# Substitutions in a nanobody designed against a RelE/StbE toxin

The target was a bacterial mRNA interferase of the RelE/StbE family, the toxin of a type II toxin-antitoxin system. Its site combined an exposed strand near the N terminus with a neighboring helical surface bearing hydrophobic and basic side chains.

Target sequence: MWSVDYSAEALRTLARMDRAVAKRLRGKILALARNPLVPNNNVKKLAGIEGYRLRVGDWRIIYTLRHEVLTVVVVRVGHRREIYQ

Starting nanobody (VHH) sequence: QVQLVESGGGLVQPGGSLRLSCVASGFIFEFAINLYMGWFRQAPGKEREGLSRIKLDGDPTTSYSDSVKGRFTISRDNAKNTVYLQMNSLKPEDTAVYYCARGRSGSLGTLNVDYWGQGTQVTVSS

Predicted starting complex, target first:
């Protein structure tokens, strides 16, 4: 099982969102961290930059992997609507 | 930037008690996944020794070295981003600099430690 670290931006976003939504996102990040290398229909590798996007309903979690220390780094959390605006 | 700040050290008589605190910043205990906080100590001329660790997520699974089991208790308050070490029945042999640490496993070794505090001195003396 991998550890999870968060960027300052991701922490601020998680801290200010609705508590039920934050709990749901944390649960999905926990599930990802059990084995982030397993194929997952909700994950897409980002084009042109290092990282991945996990889809959770209307939310997107941008993350990278530090393989040497088995750590998922959550870089950004954003709402789908913010991407289209 | 992760920072760990210890407090509560000092001079105490043999048989006495101290409570150490470690306040963390740069990450949030409530969002931790598979991360641990722990206490280590280092006496002059000796290697840094792991004393206790506590899991931050899920059930607060704890571990203790044989040298402190039954005398020291680790605990956490995730809402305050703080971990504690209650030290009872202190002995002169407990004199050391005590360090808070964050790590990626429940092991009492140093290999999986990714952040250290600055340390707080505990002196047990008559």
């Amino acid at each position: 099982m991998w550890s999870v670290d968060y960027s300052a931006e991701a922490l601020r976003t998680l801290a200010r969102m609705d508590r039920a939504v934050a709990k749901r996102l944390r649960g999905k990040i926990l599930a990802l961290a059990r084995n982030p290398l397993v194929p997952n229909n909700n994950v897409k590798k980002l084009a042109g930059i290092e990282g991945y996007r996990l889809r959770v309903g209307d939310w997107r979690i941008i993350y990278t992997l530090r393989h040497e220390v088995l750590t998922v780094v959550v870089v950004r959390v954003g709402h789908r609507r913010e991407i289209y605006q | 930037q992760v920072q760990l700040v210890e407090s509560g050290g000092g001079l105490v008589q043999p048989g006495g008690s101290l409570r150490l605190s470690c306040v963390a910043s740069g990450f949030i205990f409530e969002f931790a996944i598979n991360l641990y906080m722990g206490w280590f100590r280092q006496a002059p001329g000796k290697e840094r020794e792991g004393l206790s660790r506590i899991k931050l997520d899920g059930d607060p699974t704890t571990s203790y070295s044989d040298s402190v089991k039954g005398r020291f208790t680790i605990s956490r308050d995730n809402a305050k981003n703080t971990v504690y070490l209650q030290m009872n029945s202190l002995k002169p042999e407990d004199t050391a600099v005590y360090y808070c640490a964050r790590g990626r496993s429940g092991s009492l070794g140093t290999l999986n430690v990714d952040y250290w505090g600055q340390g707080t001195q505990v002196t047990v003396s008559s």

All structures and binding outcomes here came from computation, and none was checked by experiment. Residues are numbered sequentially along each chain, not by an antibody scheme.

The starting design, the first lead, engaged the target mainly through CDR1. Its F31 rested against target Y6 and L14, while its I33 paired with the backbone of target V4 and packed among V4, R26, I29 and L30. From CDR3, R102 formed a salt bridge with target D5, and R104 lay against target V69.

## Trial 1: Positions 30 and 102

Changing E to D at position 30 and R to K at position 102 was predicted to impair binding. In the lead, the E30 backbone hydrogen-bonded to target R26, and R102 paired with target D5. Both substitutions preserved charge, but lysine lacks arginine's broad guanidinium group and may have suited D5 less well. The variant could not be placed reliably, so this remained an inference.

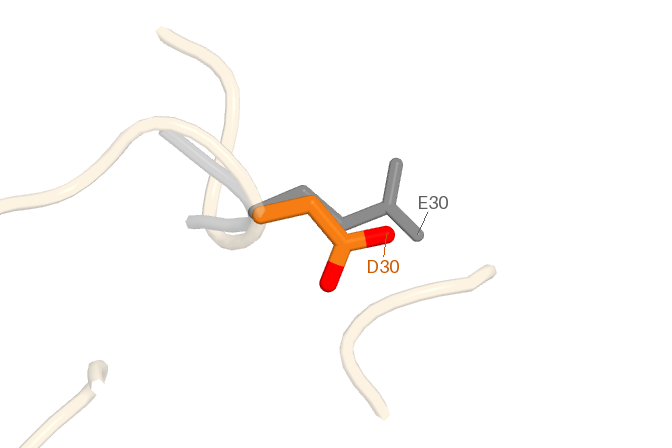
E to D at position 30 is shown with the old side chain gray and the new one orange; target residues, blue in close-ups, are here too distant to be drawn. Here and below, any dashes link polar atoms that lie close in one sampled model; the description keeps to bonds found in a majority of the models.

## Trial 2: Positions 102 and 104

A variant with R to K at position 102 and R to F at position 104 was expected to be a weaker binder than the current lead. These CDR3 arginines had met target D5 and V69, respectively. Phenylalanine can in principle pack against valine, but it is rigid and has no polar tip. No dependable pose emerged to show which replacement mattered.

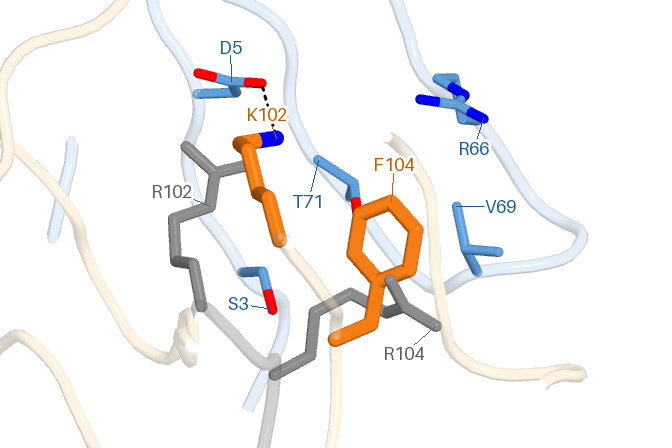
R to F at position 104 and R to K at position 102 appear with target S3, D5, R66, V69 and T71.

## Trial 3: Positions 31, 34 and 104

Together, F to M at position 31, N to M at position 34 and R to K at position 104 were predicted to impair binding. The binder gave up the ring that lay against target Y6 and L14, the amide that bonded to the target M1 backbone, and the arginine beside target V69. Any of these losses could have contributed, and the new contacts were uncertain.

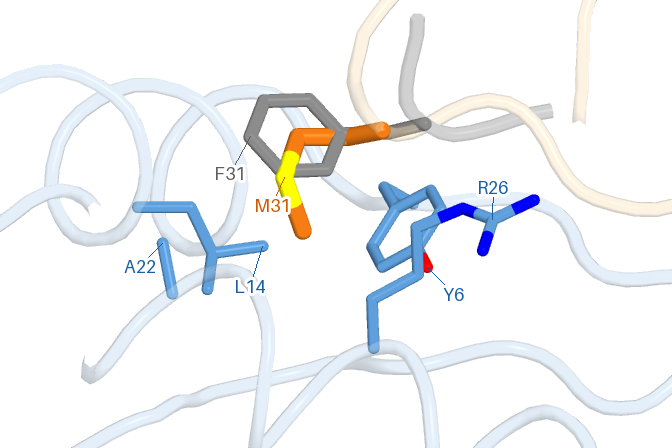
F to M at position 31 is shown beside target Y6, L14, A22 and R26.

## Trial 4: Positions 26 and 31

Substituting G to E at position 26 and F to I at position 31 gave what was expected to be a weaker binder. G26 had only grazed target L11, whereas F31 packed against target Y6 and L14. Branched isoleucine may have been a poor stand-in for a flat ring, although without a trustworthy pose its effect could not be separated from that of the glutamate.

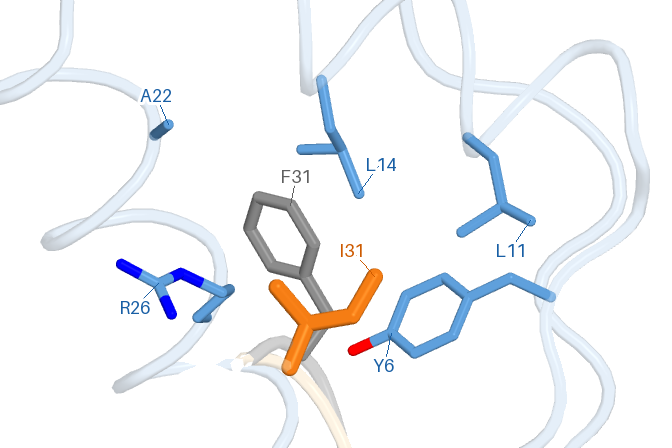
F to I at position 31 appears among target Y6, L11, L14, A22 and R26.

## Trial 5: Positions 32, 57 and 104

The combination of A to P at position 32, D to E at position 57 and R to N at position 104 was predicted to impair binding. Target R26 had bonded to the A32 backbone and brushed D57 in CDR2. Proline may have distorted CDR1, and asparagine may have been too short to reach target V69, but the modelled complex was too uncertain to tell.

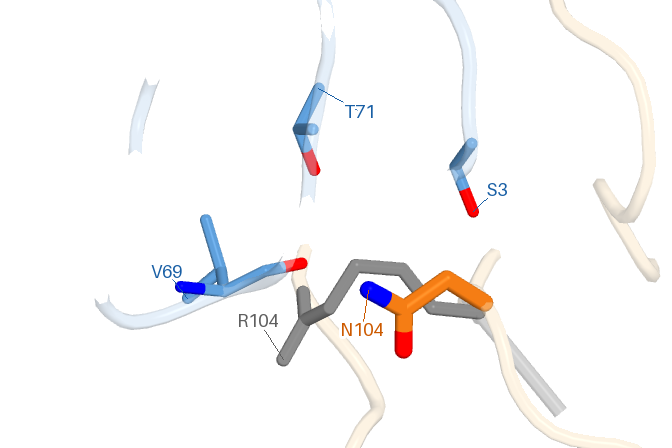
R to N at position 104 is overlaid on the earlier pose, with target S3, V69 and T71.

## Trial 6: Positions 30, 33 and 57

With E to Q at position 30, I to H at position 33 and D to Q at position 57, the nanobody was expected to be a weaker binder. It had no well-defined placement. Polar histidine plausibly fitted poorly where I33 had nestled against target V4, I29 and L30. The other substitutions removed negative charge from residues adjoining target R26, which may also have counted.

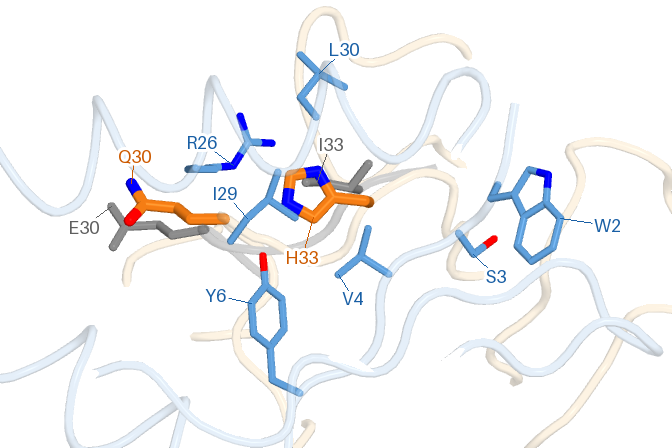
I to H at position 33 and E to Q at position 30 are overlaid on the earlier pose, near target V4, Y6, R26, I29 and L30.

## Trial 7: Positions 31, 35 and 37

Changing F to D at position 31, L to V at position 35 and M to V at position 37 was predicted to improve binding. Where F31 had engaged target Y6 and L14, D31 formed a salt bridge with target R26 and packed against L30. V35 kept only a glancing contact with target S3, and position 37 had no persistent target contact before or after.

The binder also shifted. Its G26 paired with the backbone of target Y6, and its I28 gained packing against target Y6 and R26. In exchange, the backbone bonds from E30 and A32 to target R26, and from I33 to target V4, disappeared. The gain may have reflected this whole rearrangement, and all three substitutions were carried forward in the current lead.

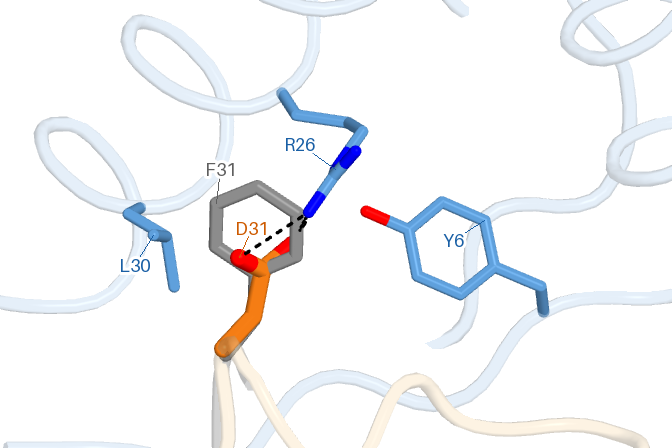
F to D at position 31 is shown with target Y6, R26 and L30, the old binder laid onto the new pose.

## Trial 8: Positions 31 and 35

The pairing of D to I at position 31 with V to S at position 35 was predicted to impair binding greatly. Isoleucine could not keep the salt bridge to target R26, while serine replaced a valine that scarcely reached target S3. Position 31 therefore seemed the likelier cause, though no reliable structure supported that reading.

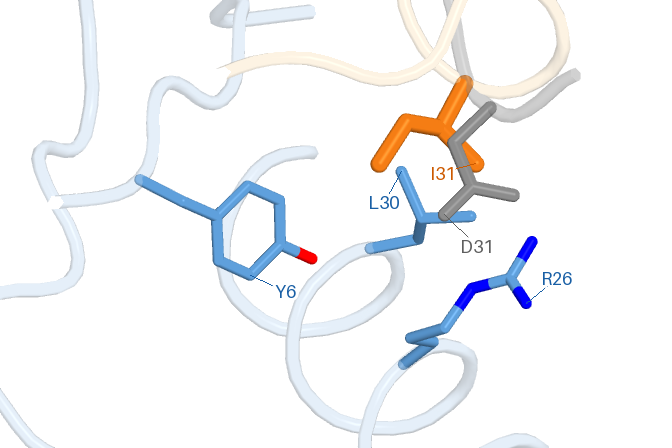
D to I at position 31 is overlaid on the earlier pose, beside target Y6, R26 and L30.

## Trial 9: Positions 28 and 31

A variant carrying I to Q at position 28 and D to V at position 31 was expected to be a far weaker binder. In the current lead, I28 lay against target Y6, L11 and R26, and D31 paired with that same arginine. The new geometry was unresolved, but making the first residue polar and the second uncharged probably mismatched their surroundings.

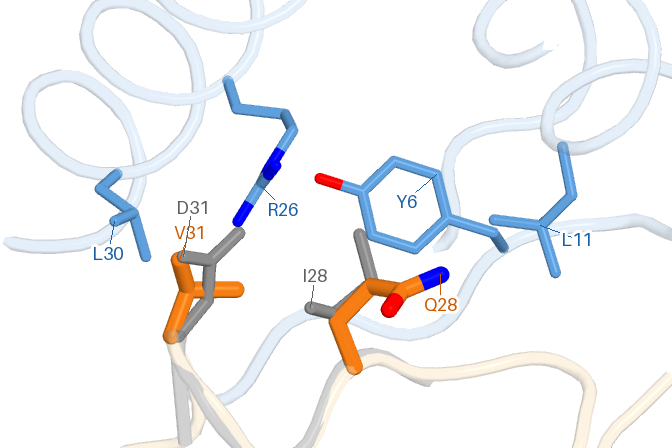
D to V at position 31 and I to Q at position 28 are overlaid on the earlier pose, with target Y6, L11, R26 and L30.

## Trial 10: Positions 31 and 104

Substituting D to F at position 31 and R to N at position 104 was predicted to impair binding severely. The charge facing target R26 was removed, along with an arginine that now hydrogen-bonded to target S3 and the V69 backbone. Asparagine may have lacked the reach for those bonds. With no credible pose, the result could not be assigned to either substitution alone.

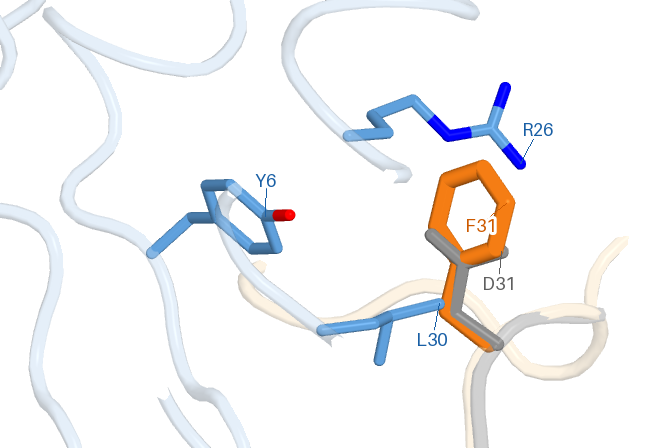
D to F at position 31 is overlaid on the earlier pose, near target Y6, R26 and L30.

## Trial 11: Positions 26 and 27

After G to V at position 26 and F to Y at position 27, a much weaker binder was expected. G26 had paired backbone to backbone with target Y6, while F27 only skimmed target V4, D5 and Y6. Valine may have crowded that pairing or restricted the loop, although the variant's position on the target remained unclear.

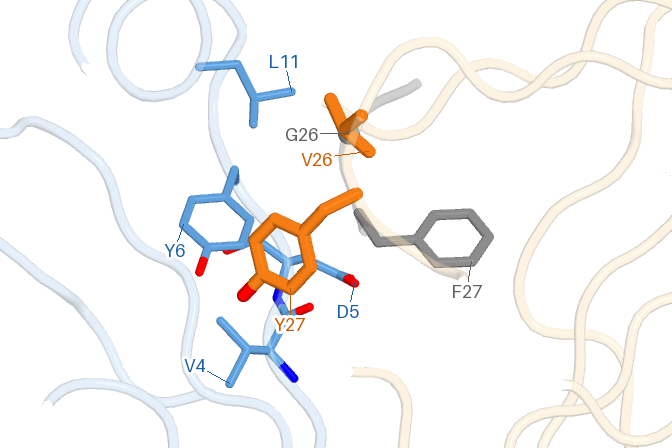
F to Y at position 27 and G to V at position 26 are overlaid on the earlier pose, with target V4, D5, Y6 and L11.

## Trial 12: Positions 26 and 31

Introducing G to Q at position 26 and D to E at position 31 was predicted to impair binding sharply. Again a side chain was added where glycine had approached target Y6, and again no convincing complex resulted. Glutamate kept the charge that suited target R26, so the cost may have come from its extra length, the loss of glycine, or both.

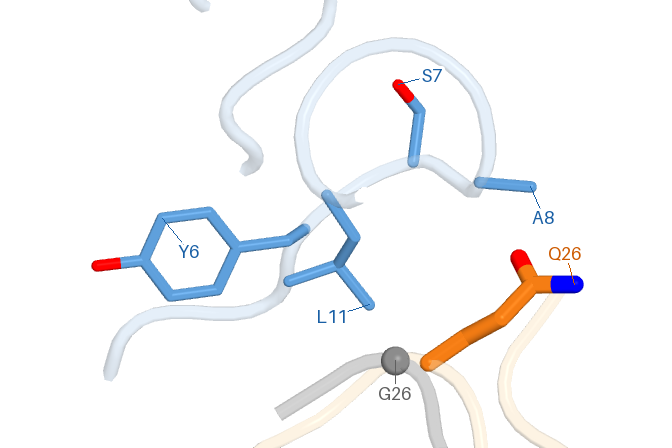
G to Q at position 26 appears beside target Y6, S7, A8 and L11.

## Trial 13: Positions 28 and 104

With I to L at position 28 and R to Q at position 104, the design was expected to be a far weaker binder. Leucine preserved hydrophobicity but altered the shape presented to target Y6, L11 and R26. Glutamine, shorter than arginine and neutral, may have failed to maintain the bonds to target S3 and V69. Neither new side chain could be located with confidence.

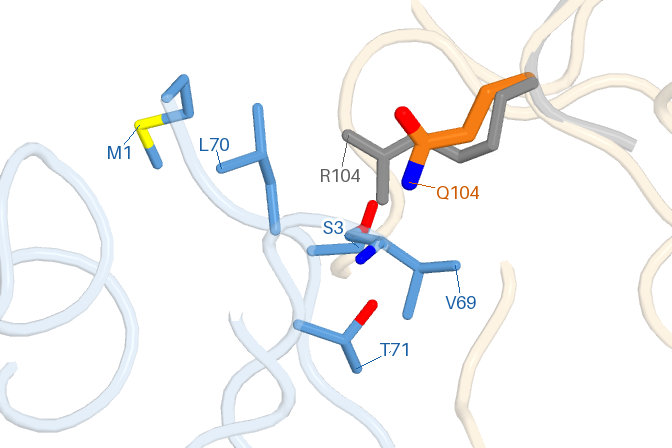
R to Q at position 104 is overlaid on the earlier pose, among target M1, S3, V69, L70 and T71.

## Trial 14: Positions 32 and 35

The substitutions A to S at position 32 and V to M at position 35 were predicted to improve binding. Neither alanine nor serine held a lasting target contact, and methionine, like valine, only brushed target S3. The contacts thus did not explain the gain. Both substitutions became part of the current lead.

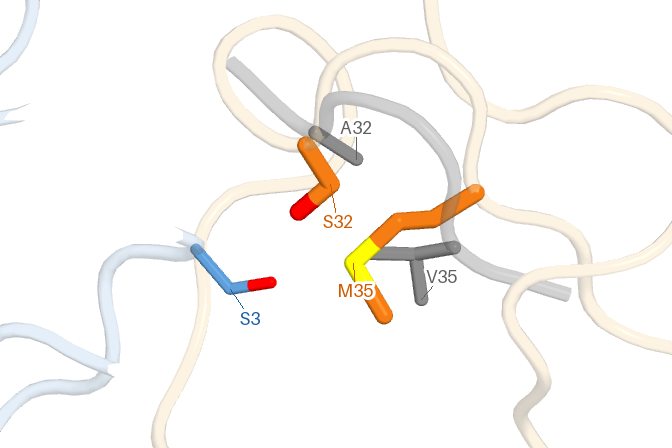
V to M at position 35 and A to S at position 32 are shown with target S3.

## Trial 15: Positions 102 and 115

Changing R to E at position 102 and Y to K at position 115 was expected to yield a much weaker binder. R102 had formed a salt bridge with target D5, and Y115 a hydrogen bond with target R66. In that arrangement, each replacement would have faced a like charge. Repulsion was a reasonable explanation, though the variant had no settled pose.

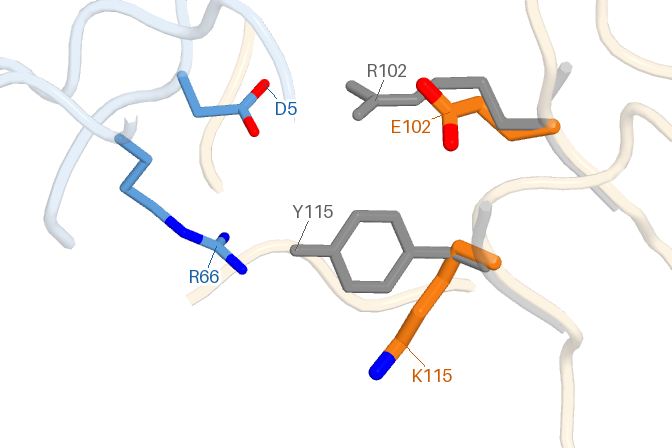
Y to K at position 115 and R to E at position 102 are overlaid on the earlier pose, with target D5 and R66.

## Trial 16: Positions 28, 104 and 115

Combining I to Y at position 28, R to L at position 104 and Y to K at position 115 was predicted to impair binding greatly. Leucine could not reproduce the side-chain hydrogen bonds from R104 to target S3, T71 and the V69 backbone. Tyrosine may have crowded target Y6 and L11, and lysine may have repelled target R66. The prediction was too uncertain to distinguish these possibilities.

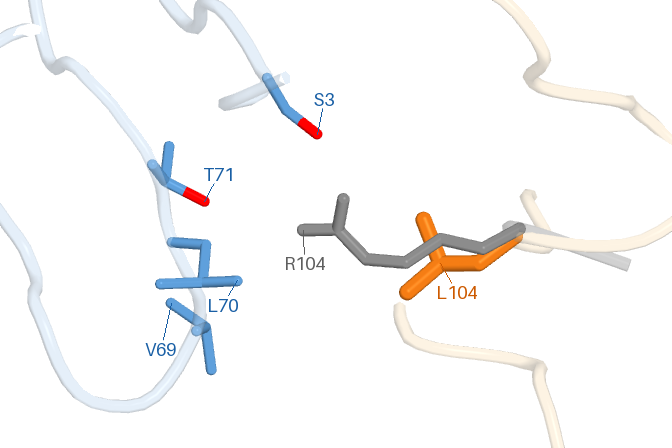
R to L at position 104 is overlaid on the earlier pose, beside target S3, V69, L70 and T71.

## Trial 17: Positions 31 and 115

A variant with D to F at position 31 and Y to S at position 115 was expected to be a stronger binder. Instead of the salt bridge to target R26, F31 made a backbone hydrogen bond to target Y6 and packed among Y6, L14, A22 and R26. S115 did not retain the bond to target R66.

The pose moved again, restoring the backbone bonds from E30 to target R26 and from I33 to target V4, along with I33's packing there. Binder G26 lost its pairing with target Y6, I28 its packing on Y6, and V2 its packing on target D5. Phenylalanine had fared differently in trial 10, where R104 was replaced and S32 and M35 were absent, suggesting that its value depended on context. Both substitutions were kept.

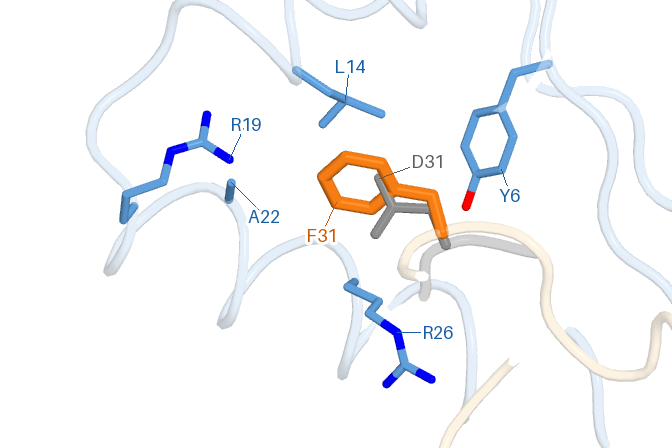
D to F at position 31 is shown with target Y6, L14, R19, A22 and R26, the old binder laid onto the new pose.

## Trial 18: Positions 26, 33 and 35

Together, G to V at position 26, I to W at position 33 and M to Y at position 35 were predicted to impair binding severely. In the current lead, G26 merely grazed target L11, but I33 fitted among target V4, R26, I29 and L30, and M35 lay along target S3 and D5. Large rings may have pushed CDR1 away from the strand, although no reliable pose showed this.

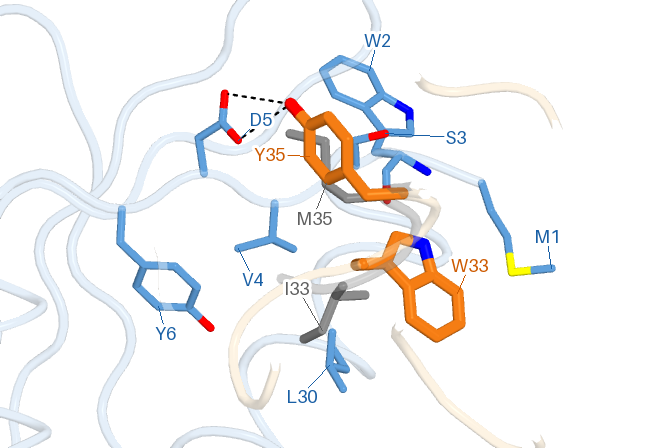
I to W at position 33 and M to Y at position 35 appear with target M1 through Y6 and L30.

## The best design and what the target favors

The best design came from trial 17 and was expected to be a far stronger binder than the start. Its net substitutions were A to S at position 32, L to M at position 35, M to V at position 37 and Y to S at position 115.

Final sequence: QVQLVESGGGLVQPGGSLRLSCVASGFIFEFSINMYVGWFRQAPGKEREGLSRIKLDGDPTTSYSDSVKGRFTISRDNAKNTVYLQMNSLKPEDTAVYYCARGRSGSLGTLNVDSWGQGTQVTVSS

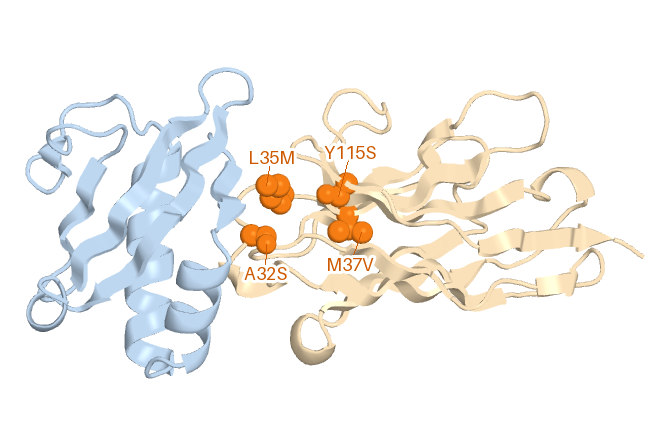
The whole final complex is shown with the target pale blue, the binder pale orange and the side chains that differ from the start as orange spheres.

In this confidently modelled interface, CDR1 did most of the work. The predictions favored a compact hydrophobe, isoleucine, at position 33 against target V4, I29 and L30, and phenylalanine at position 31 against target Y6, L14, A22 and R26. Aspartate also served at 31, in a shifted pose that used the backbone of binder G26. Binder I28 covered target L11, while the polar N34 bonded to target M1 and S3 and the flexible M35 lay along the strand.

Around this core, the predictions favored an acidic D57 and the E30 backbone facing target R26, an arginine at 102 for target D5, and another at 104 to reach target S3, V69 and T71. They disfavored variants that replaced either arginine, G26 or I28, put histidine or tryptophan at 33, used an aliphatic residue at 31, or placed lysine at 115 near target R66. Because substitutions always came in groups, these preferences were inferred from combinations and were not established for any single position.